# Nanobody substitutions against a Streptomyces HEAT repeat-containing protein

The target was a HEAT repeat-containing protein from Streptomyces.

Target sequence: MLLARISAAGTPGDPAALREALHWFGKLRRGPLAQLTHLATHPDPGVREELAWAVSRWSTPGVAELLDGLADDPHPDVREAVATVRTLSQNG

Starting nanobody, numbered sequentially along the chain: QWQLVESGGGLVQAGGSLRLSCTASGRTISYSHMGWYRQTAGNEREWVAFIYSNGNTIYADSVKGRFTISRDNAKNTVYLQMNSLKPEDTAVYYCARQYGAFDPGEGVNKWGQGTPVTVSS

Predicted starting complex, target first:
Amino acid sequence: MLLARISAAGTPGDPAALREALHWFGKLRRGPLAQLTHLATHPDPGVREELAWAVSRWSTPGVAELLDGLADDPHPDVREAVATVRTLSQNG
Amino acid sequence: QWQLVESGGGLVQAGGSLRLSCTASGRTISYSHMGWYRQTAGNEREWVAFIYSNGNTIYADSVKGRFTISRDNAKNTVYLQMNSLKPEDTAVYYCARQYGAFDPGEGVNKWGQGTPVTVSS
């Protein structure tokens, strides 16, 4: 249960499980954005960057605002992930 | 600025083996999805193999059963073991970091410089 893993793994101690769940949400091309937005402040930058990738292909309202926040993330991998997904959207 | 550096390319006879290495410096790749691509002159880069951050792997049909991608996060390195090489495997091989939930070949944000592999008949 992908959503249950995200809710249960809100602690910093299981970032690998969160990254995998986010990966699969991204492949579904839609998901429950409101239940994921708290991951934008997760202490593991890999989780934050995977969040940017996961939501980047969704048409859900609120994705642009989430990506705007991640574009200013203190970690360069997260900022680069947002820049990459925006470039891909502009170039097709 | 960080970099990916490939090594292990060269000239090999058909039926032989090579192991390519790709080491990252300046950034950890332990939570990254990584891939190997190849390119012949005049063609687009072709996806070869992909390894997820969790270690799961996927291969292009043309190399399945002959090539193995693996990772050693402690060495910040990804490998491509190439067995039963054929002349059509001749190409420049590139290591790549790919973010996210995109299919292989999409979402690459860092490329290595490439290592040439020539397989002679």
């Amino acid at each position: 249960m992908l959503l249950a893993r995200i809710s249960a793994a809100g602690t910093p101690g299981d970032p690998a499980a969160l990254r995998e769940a986010l990966h699969w949400f991204g492949k579904l091309r839609r998901g429950p954005l409101a239940q994921l937005t708290h991951l934008a402040t997760h202490p593991d930058p890999g989780v934050r960057e995977e969040l940017a990738w996961a939501v980047s292909r969704w048409s859900t309202p609120g994705v642009a605002e989430l990506l705007d926040g991640l574009a200013d993330d203190p970690h360069p991998d997260v900022r680069e992930a947002v820049a990459t997904v925006r470039t891909l959207s502009q170039n097709g | 600025q960080w970099q990916l550096v490939e090594s292990g390319g060269g000239l090999v006879q058909a039926g032989g083996s090579l192991r390519l290495s790709c080491t990252a410096s300046g950034r950890t790749i332990s939570y990254s999805h990584m891939g190997w691509y190849r390119q012949t002159a005049g063609n687009e880069r072709e996806w070869v193999a992909f390894i997820y951050s969790n270690g799961n792997t996927i291969y292009a049909d043309s190399v399945k059963g002959r090539f193995t991608i693996s990772r050693d996060n402690a060495k910040n390195t990804v490998y491509l073991q190439m067995n039963s090489l054929k002349p059509e495997d001749t190409a420049v091989y590139y290591c790549a970091r790919q973010y996210g939930a995109f299919d292989p070949g999409e979402g690459v944000n860092k490329w290595g410089q490439g290592t040439p592999v020539t397989v002679s008949s």

Every structure and binding outcome here was computed, and nothing was measured.

## Round 1: Y99S

The Y99S variant, modelled in complex with the target, was seemingly a stronger binder. With tyrosine at this CDR3 position, the starting nanobody could not be placed reliably on the target. With serine it settled into a site where S99 lightly brushed the target's E49, W53 and A81, all in helices. Such faint contacts suggest that the gain came from removing a ring too bulky for the space. The Y99S variant became the parent sequence.

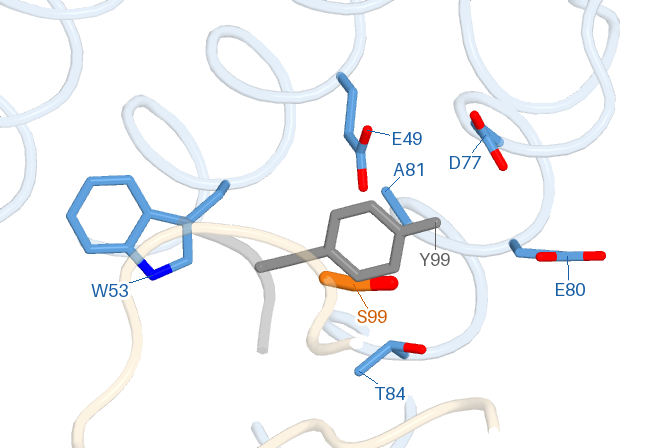
Y99S near target E49, W53 and A81, with the old side chain in gray, the new one in orange and target residues in blue. The close-ups each come from a single predicted structure, whose polar contacts are dashed; only those that persist from model to model count as bonds in the text.

## Round 2: R97N

Set against the parent sequence, R97N was predicted to underperform by a wide margin. In the parent, R97 of CDR3 formed salt bridges with the target's E49 and D77, whereas the asparagine variant had no dependable binding geometry. Asparagine is short and neutral, so it probably lacked both the reach and the charge to engage those carboxylates. R97 stayed.

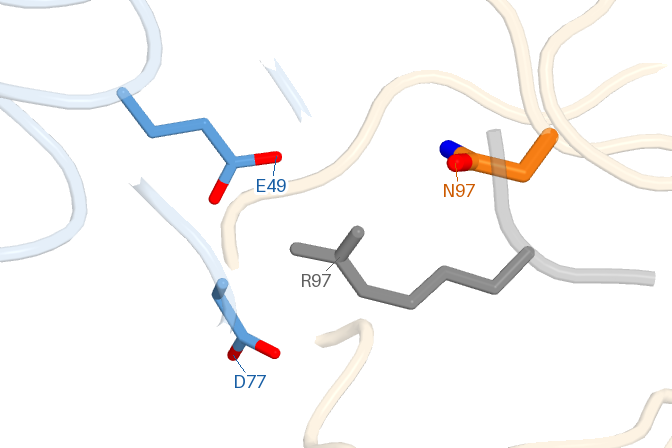
R97N beside the target's E49 and D77.

## Round 3: G100T

As for G100T, predicted binding was essentially unaffected. G100, in CDR3, had only grazed the target's E50 and W53. Threonine hydrogen-bonded to target H23 and, through its backbone, to target K27.

Elsewhere, the binder's W2 gained a hydrogen bond to target E80 and its A101 came to rest on target G26, while its Y31 stopped packing against target P45 and D77. The gains and losses appeared to cancel, and the substitution was not kept.

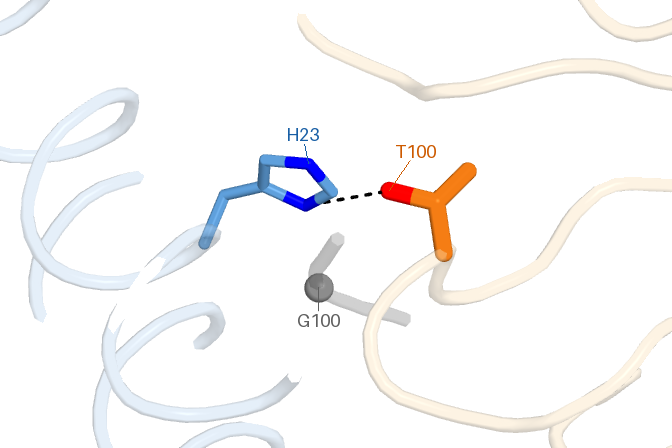
G100T near target H23, with the old binder laid onto the new pose.

## Round 4: Y31F

With Y31F adopted, the target would be expected to be held more weakly. Y31, in CDR1, lay against the target's P45, G46 and D77 and hydrogen-bonded to D77. Phenylalanine keeps the ring but lacks the hydroxyl, and this variant yielded no trustworthy placement. That hinted at a role for the hydroxyl in positioning CDR1, though there were no new contacts to check the idea against. The parent sequence kept Y31.

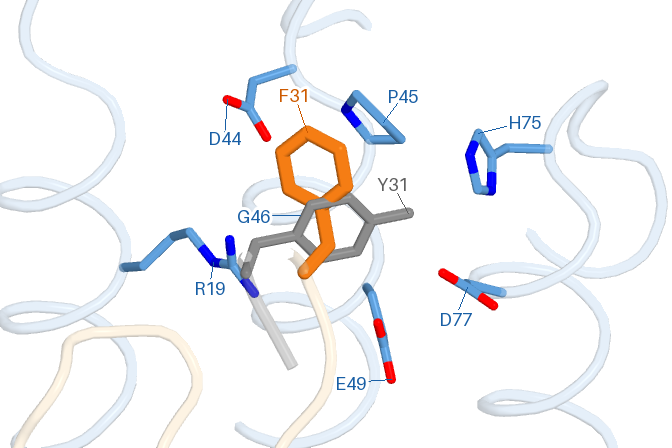
Y31F with target residues including P45, G46, H75 and D77.

## Round 5: R27H

For R27H, the direction of predicted binding was steeply downward. R27 of CDR1 had rested against the target's P76 and D77 and formed salt bridges with D77 and E80. With histidine, the nanobody's position became uncertain. Histidine is shorter and mostly uncharged at neutral pH, so this parent may have depended on arginine's pairing with the acidic patch. The substitution was dropped.

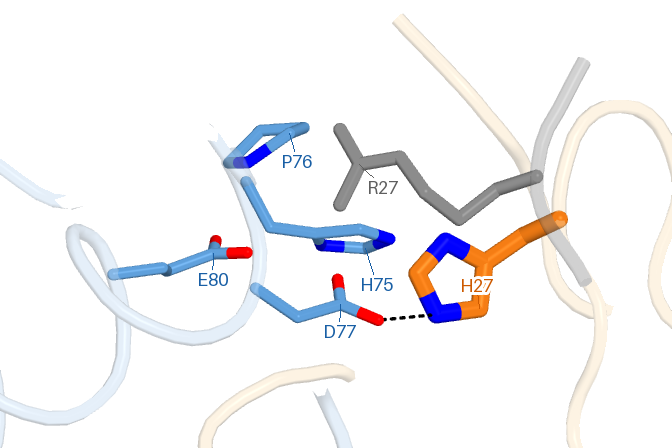
R27H beside target H75, P76, D77 and E80.

## Round 6: N109A

The takeaway for N109A was that computed binding deteriorated. This CDR3 asparagine had made only glancing contact with target T84. Alanine was similarly peripheral, skimming target W53 and T84, and the binder's W2 even gained a hydrogen bond to target E80. The contacts did not explain the decline, and N109 was retained.

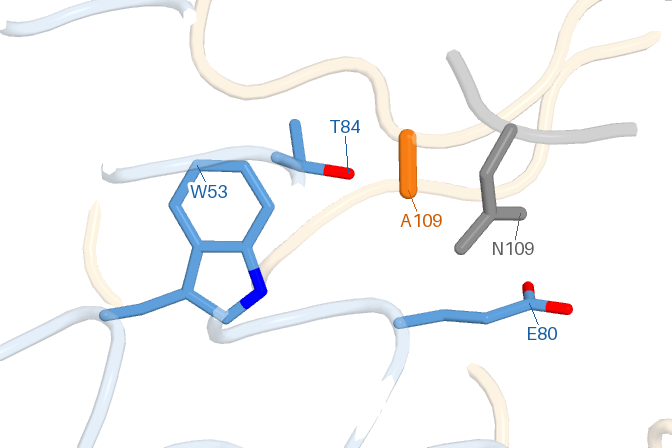
N109A near target W53, E80 and T84.

## Round 7: Y31N

Modelled on the target, the Y31N variant seemed about as good a binder as the parent sequence. It gave up tyrosine's packing against target P45, G46 and D77, along with the hydrogen bond to D77. In exchange, the backbone of N31 hydrogen-bonded to target R19, the binder's H33 also bonded to R19, and its R97 packed against target D77.

These replacement contacts may be why asparagine was tolerated where phenylalanine, which looks the more conservative choice, was not. With no net gain, Y31 stayed.

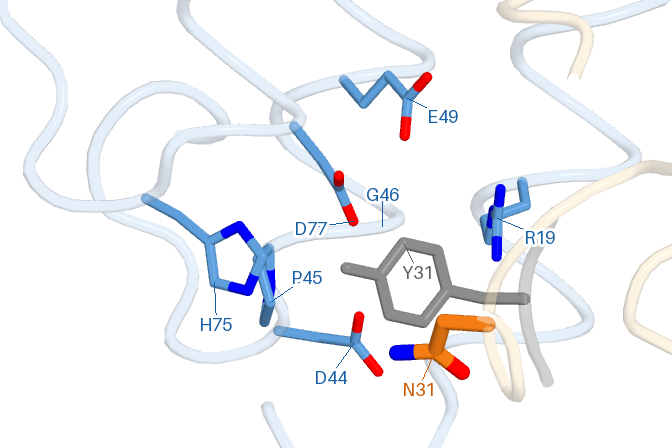
Y31N with target residues including R19, P45, G46 and D77.

## Round 8: N54F

N54F outperformed the parent sequence in the prediction. N54, in CDR2, had scarcely reached target E20, whereas phenylalanine lay across A16, R19, E20 and H23 of the target. Residues spaced this way share one face of a helix, and even charged side chains offer carbon-rich stems for a ring to cover.

The binder's neighboring S53 gained packing and a backbone hydrogen bond with target R19, and its R97 packed against target D77, although its R27 lost the salt bridge to target E80. Broader coverage of the helix probably outweighed that loss. N54F joined Y99S in the parent sequence.

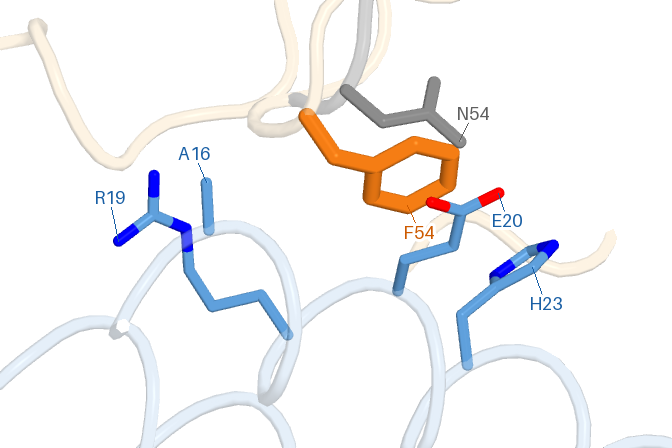
N54F alongside target A16, R19, E20 and H23.

## Round 9: Y31K

In the case of Y31K, predicted binding suffered. In this parent, Y31 packed against the target's R19, P45 and G46 and hydrogen-bonded to H75 and D77. Lysine instead leaned on D44, in a target loop, and formed a salt bridge with it.

The binder's R27 recovered its salt bridge to target E80, its S99 packed against target A81, and its F102 gained a backbone hydrogen bond to target K27. Apparently these did not make up for tyrosine's combination of ring packing and polar contacts. Y31 was kept.

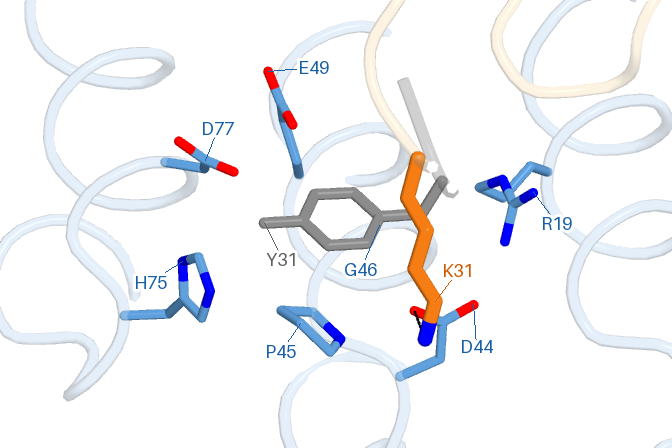
Y31K with target residues including D44, P45, H75 and D77.

## Round 10: R27H

Were R27H adopted in the current parent sequence, the target would be held about equally tightly, according to the prediction. Arginine's packing against target P76 and D77 and its salt bridge to D77 gave way to a histidine hydrogen bond to D77. The binder's E106 gained contact with target L88, while its Y31 lost contact with target R19.

The same substitution had been very costly in round 5, and the two parents differed only by N54F. A plausible reading is that better anchoring through CDR2 left the complex less reliant on R27. Histidine offered no advantage, so arginine remained.

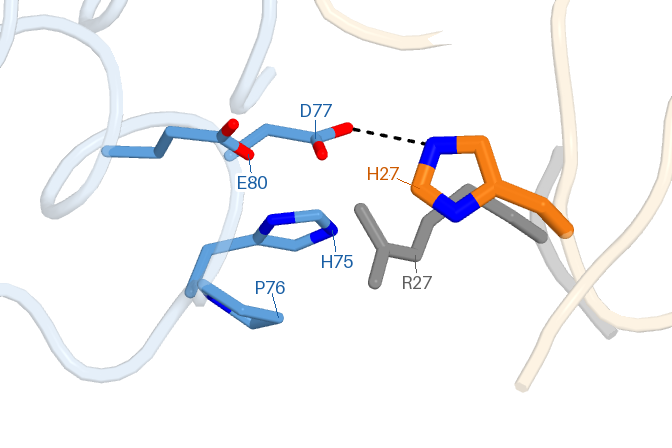
R27H with the target's H75, P76, D77 and E80.

## Round 11: A101L

With A101L, modelled binding moved downward. A101, in CDR3, had been just within reach of target H23, while leucine pressed against target W53. The binder's S99 lost its hydrogen bonds to target E49 and W53, and its F102 came off target G26, although its R27 regained the salt bridge to target E80. The larger side chain seemed to win its contact at the expense of its neighbors in the loop. It was not carried forward.

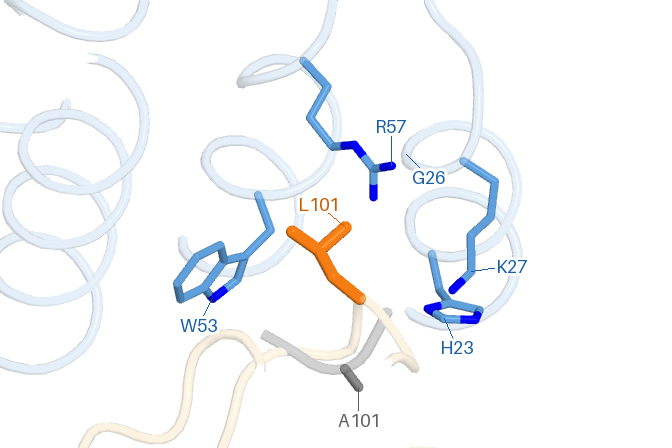
A101L among target H23, G26, K27, W53 and R57.

## Round 12: G100N

The upshot of G100N was that predicted binding held steady. Asparagine turned glycine's marginal contact with target W53 into proper packing, with no gains or losses elsewhere. As with threonine earlier, this CDR3 position accepted a modest polar side chain without evident benefit. The parent sequence kept G100.

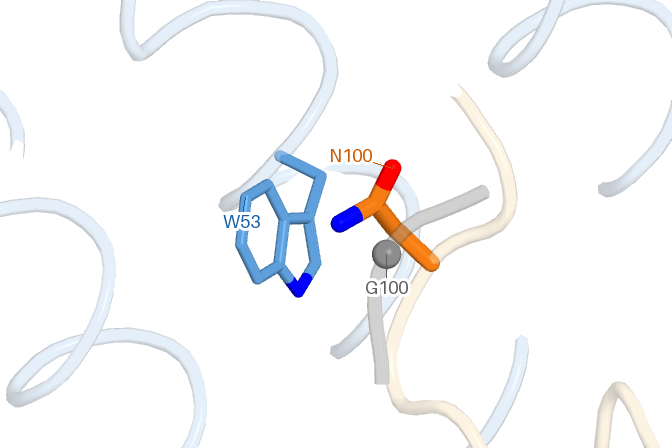
G100N next to target W53.

## Round 13: F102Y

In its modelled complex, the F102Y variant appeared to be a stronger binder. F102 of CDR3 already sat against the target's G26, K27, W53 and R57. Tyrosine preserved all of that, added packing against target H23 and hydrogen-bonded to the H23 backbone.

The added hydroxyl likely gave an already well-seated ring a polar anchor, enough to outweigh the loss of a salt bridge between the binder's E106 and target R57. F102Y entered the parent sequence alongside Y99S and N54F.

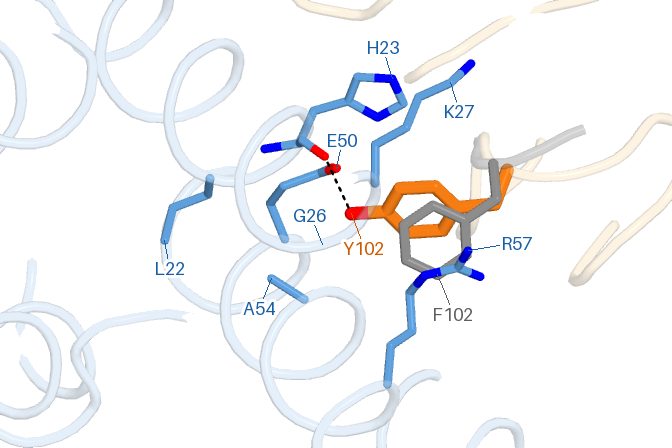
F102Y with target residues including H23, G26, K27 and R57.

## Round 14: S99M

Compared with the parent sequence, S99M fell far short in predicted binding. By this stage, S99 in CDR3 hydrogen-bonded to the target's E49 and W53 and packed against W53. Methionine touched more of the target, covering E49, W53, A81 and T84, but without those hydrogen bonds.

The binder's R97 also lost its packing against target D77. Its R27 gained contact with target P76 and a salt bridge to E80, and its Y52 reached target W24, to no avail. As with the original tyrosine, bulk probably fitted this spot poorly, and methionine also put a greasy chain beside a carboxylate. S99 stayed.

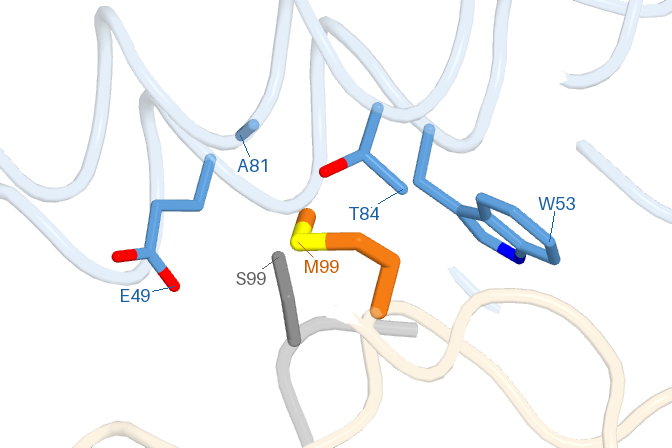
S99M among target E49, W53, A81 and T84.

## Round 15: Y31F

When it came to Y31F in this parent, computed binding suffered. Unlike in round 4, the complex was defined well enough to inspect. Phenylalanine kept tyrosine's packing against target P45, G46 and D77 and extended it to R19 and H75, and the binder's R27 gained contact with target P76.

What disappeared were the hydrogen bonds to target H75 and D77. This supported the inference that a ring at this CDR1 position needs its hydroxyl to satisfy the polar groups nearby. Y31 was retained.

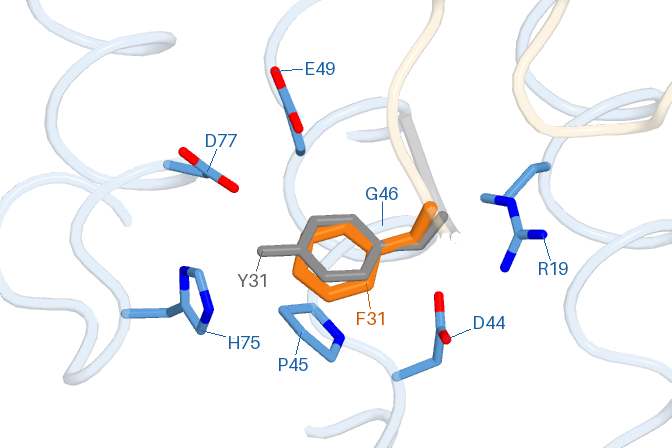
Y31F near target residues including R19, P45, G46, H75 and D77.

## Round 16: S99G

Had S99G been adopted, the predicted hold on the target would have been weaker. Glycine lost serine's hydrogen bonds to target E49 and W53 and kept only a faint contact with W53. The binder's S53 lost its backbone hydrogen bond to target R19, and its Y102 lost both packing and hydrogen bonding with target H23.

New contacts from the binder's R27 to target P76 and E80, and from its H33 to target E50, did not compensate. Smallness alone seemed insufficient here: the hydroxyl probably mattered, and glycine may also have loosened CDR3. The substitution was dropped.

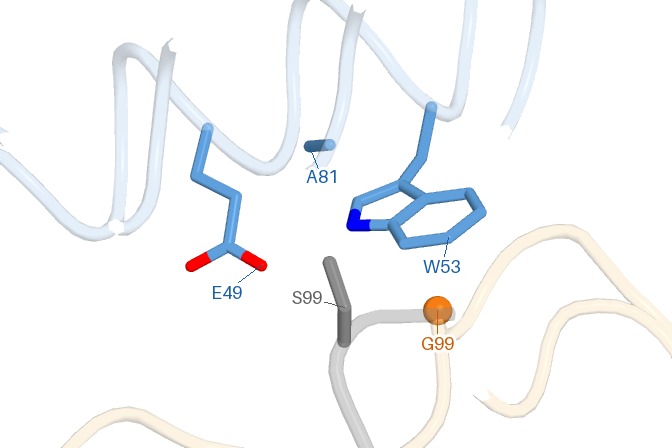
S99G beside target E49, W53 and A81.

## Round 17: F54M

For F54M, predicted binding headed sharply downward. The CDR2 phenylalanine had spanned target A16, R19, E20 and H23, but methionine reached only E20 and H23. The binder's Y102 also lost its hydrogen bond to the target's H23 backbone. Since asparagine and methionine both trailed phenylalanine, the helix face probably favored a broad, rigid ring, and hydrophobicity alone was not enough. F54 remained.

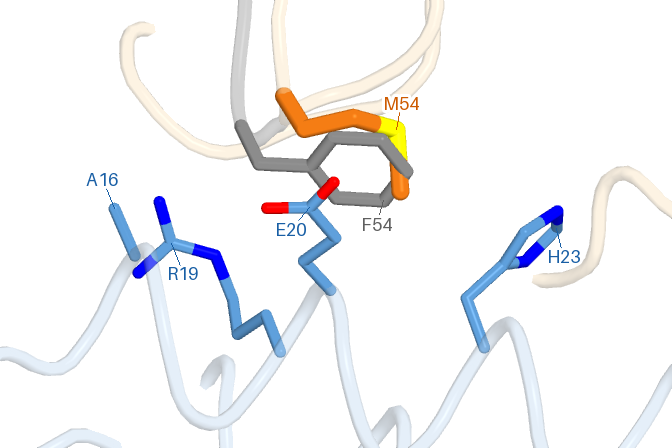
F54M alongside target A16, R19, E20 and H23.

## The resulting design: Y99S, N54F and F102Y

The best design overall came from round 13. It carried Y99S, N54F and F102Y and was predicted to bind far better than the starting nanobody, with a confidently modelled interface.

Final sequence: QWQLVESGGGLVQAGGSLRLSCTASGRTISYSHMGWYRQTAGNEREWVAFIYSFGNTIYADSVKGRFTISRDNAKNTVYLQMNSLKPEDTAVYYCARQSGAYDPGEGVNKWGQGTPVTVSS

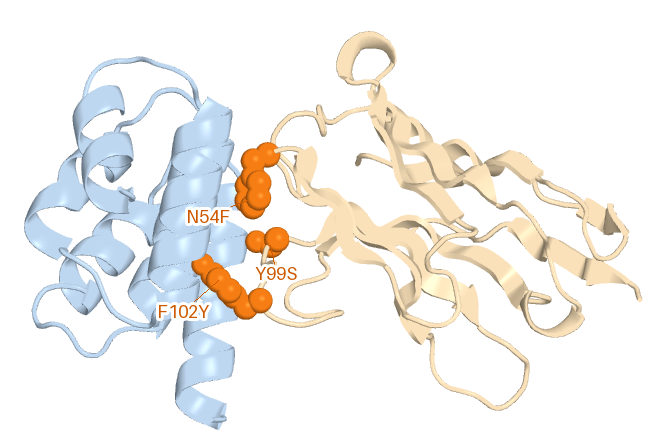
The whole final complex, with the target in pale blue, the binder in pale orange and the side chains changed by Y99S, N54F and F102Y as orange spheres.

## What this target wants from a binder

Around the target's acidic E49 and D77, the predictions favored positive charge and hydrogen bond donors. The binder's R97 bridged both and could not be replaced by asparagine. At binder position 99, a small hydroxyl-bearing serine, bonded to target E49 and W53, beat tyrosine, methionine and glycine. In CDR1, R27 and Y31 both engaged target D77 and were the safest choices, although H27 was tolerated once F54 was present and N31 broke even in an earlier parent.

Along the target's helical stretch from A16 to K27, the predictions favored aromatic rings: phenylalanine at binder position 54, and tyrosine at 102, which also bonded to the target's H23 backbone. Supporting contacts ran from the binder's H33, Y52 and S53 to target E50, H23 and R19 respectively, and from its E106 to target W53 and L88, though none of those binder positions was varied.

The predictions argued against bulk at binder positions 99 and 101, glycine at 99, methionine at 54, phenylalanine or lysine at 31 and, for unclear reasons, alanine at 109. Position 100 was indifferent to the side chains tried. Above all, they disfavored extra packing that came at the cost of the hydrogen bonds made by the binder's Y31 and S99.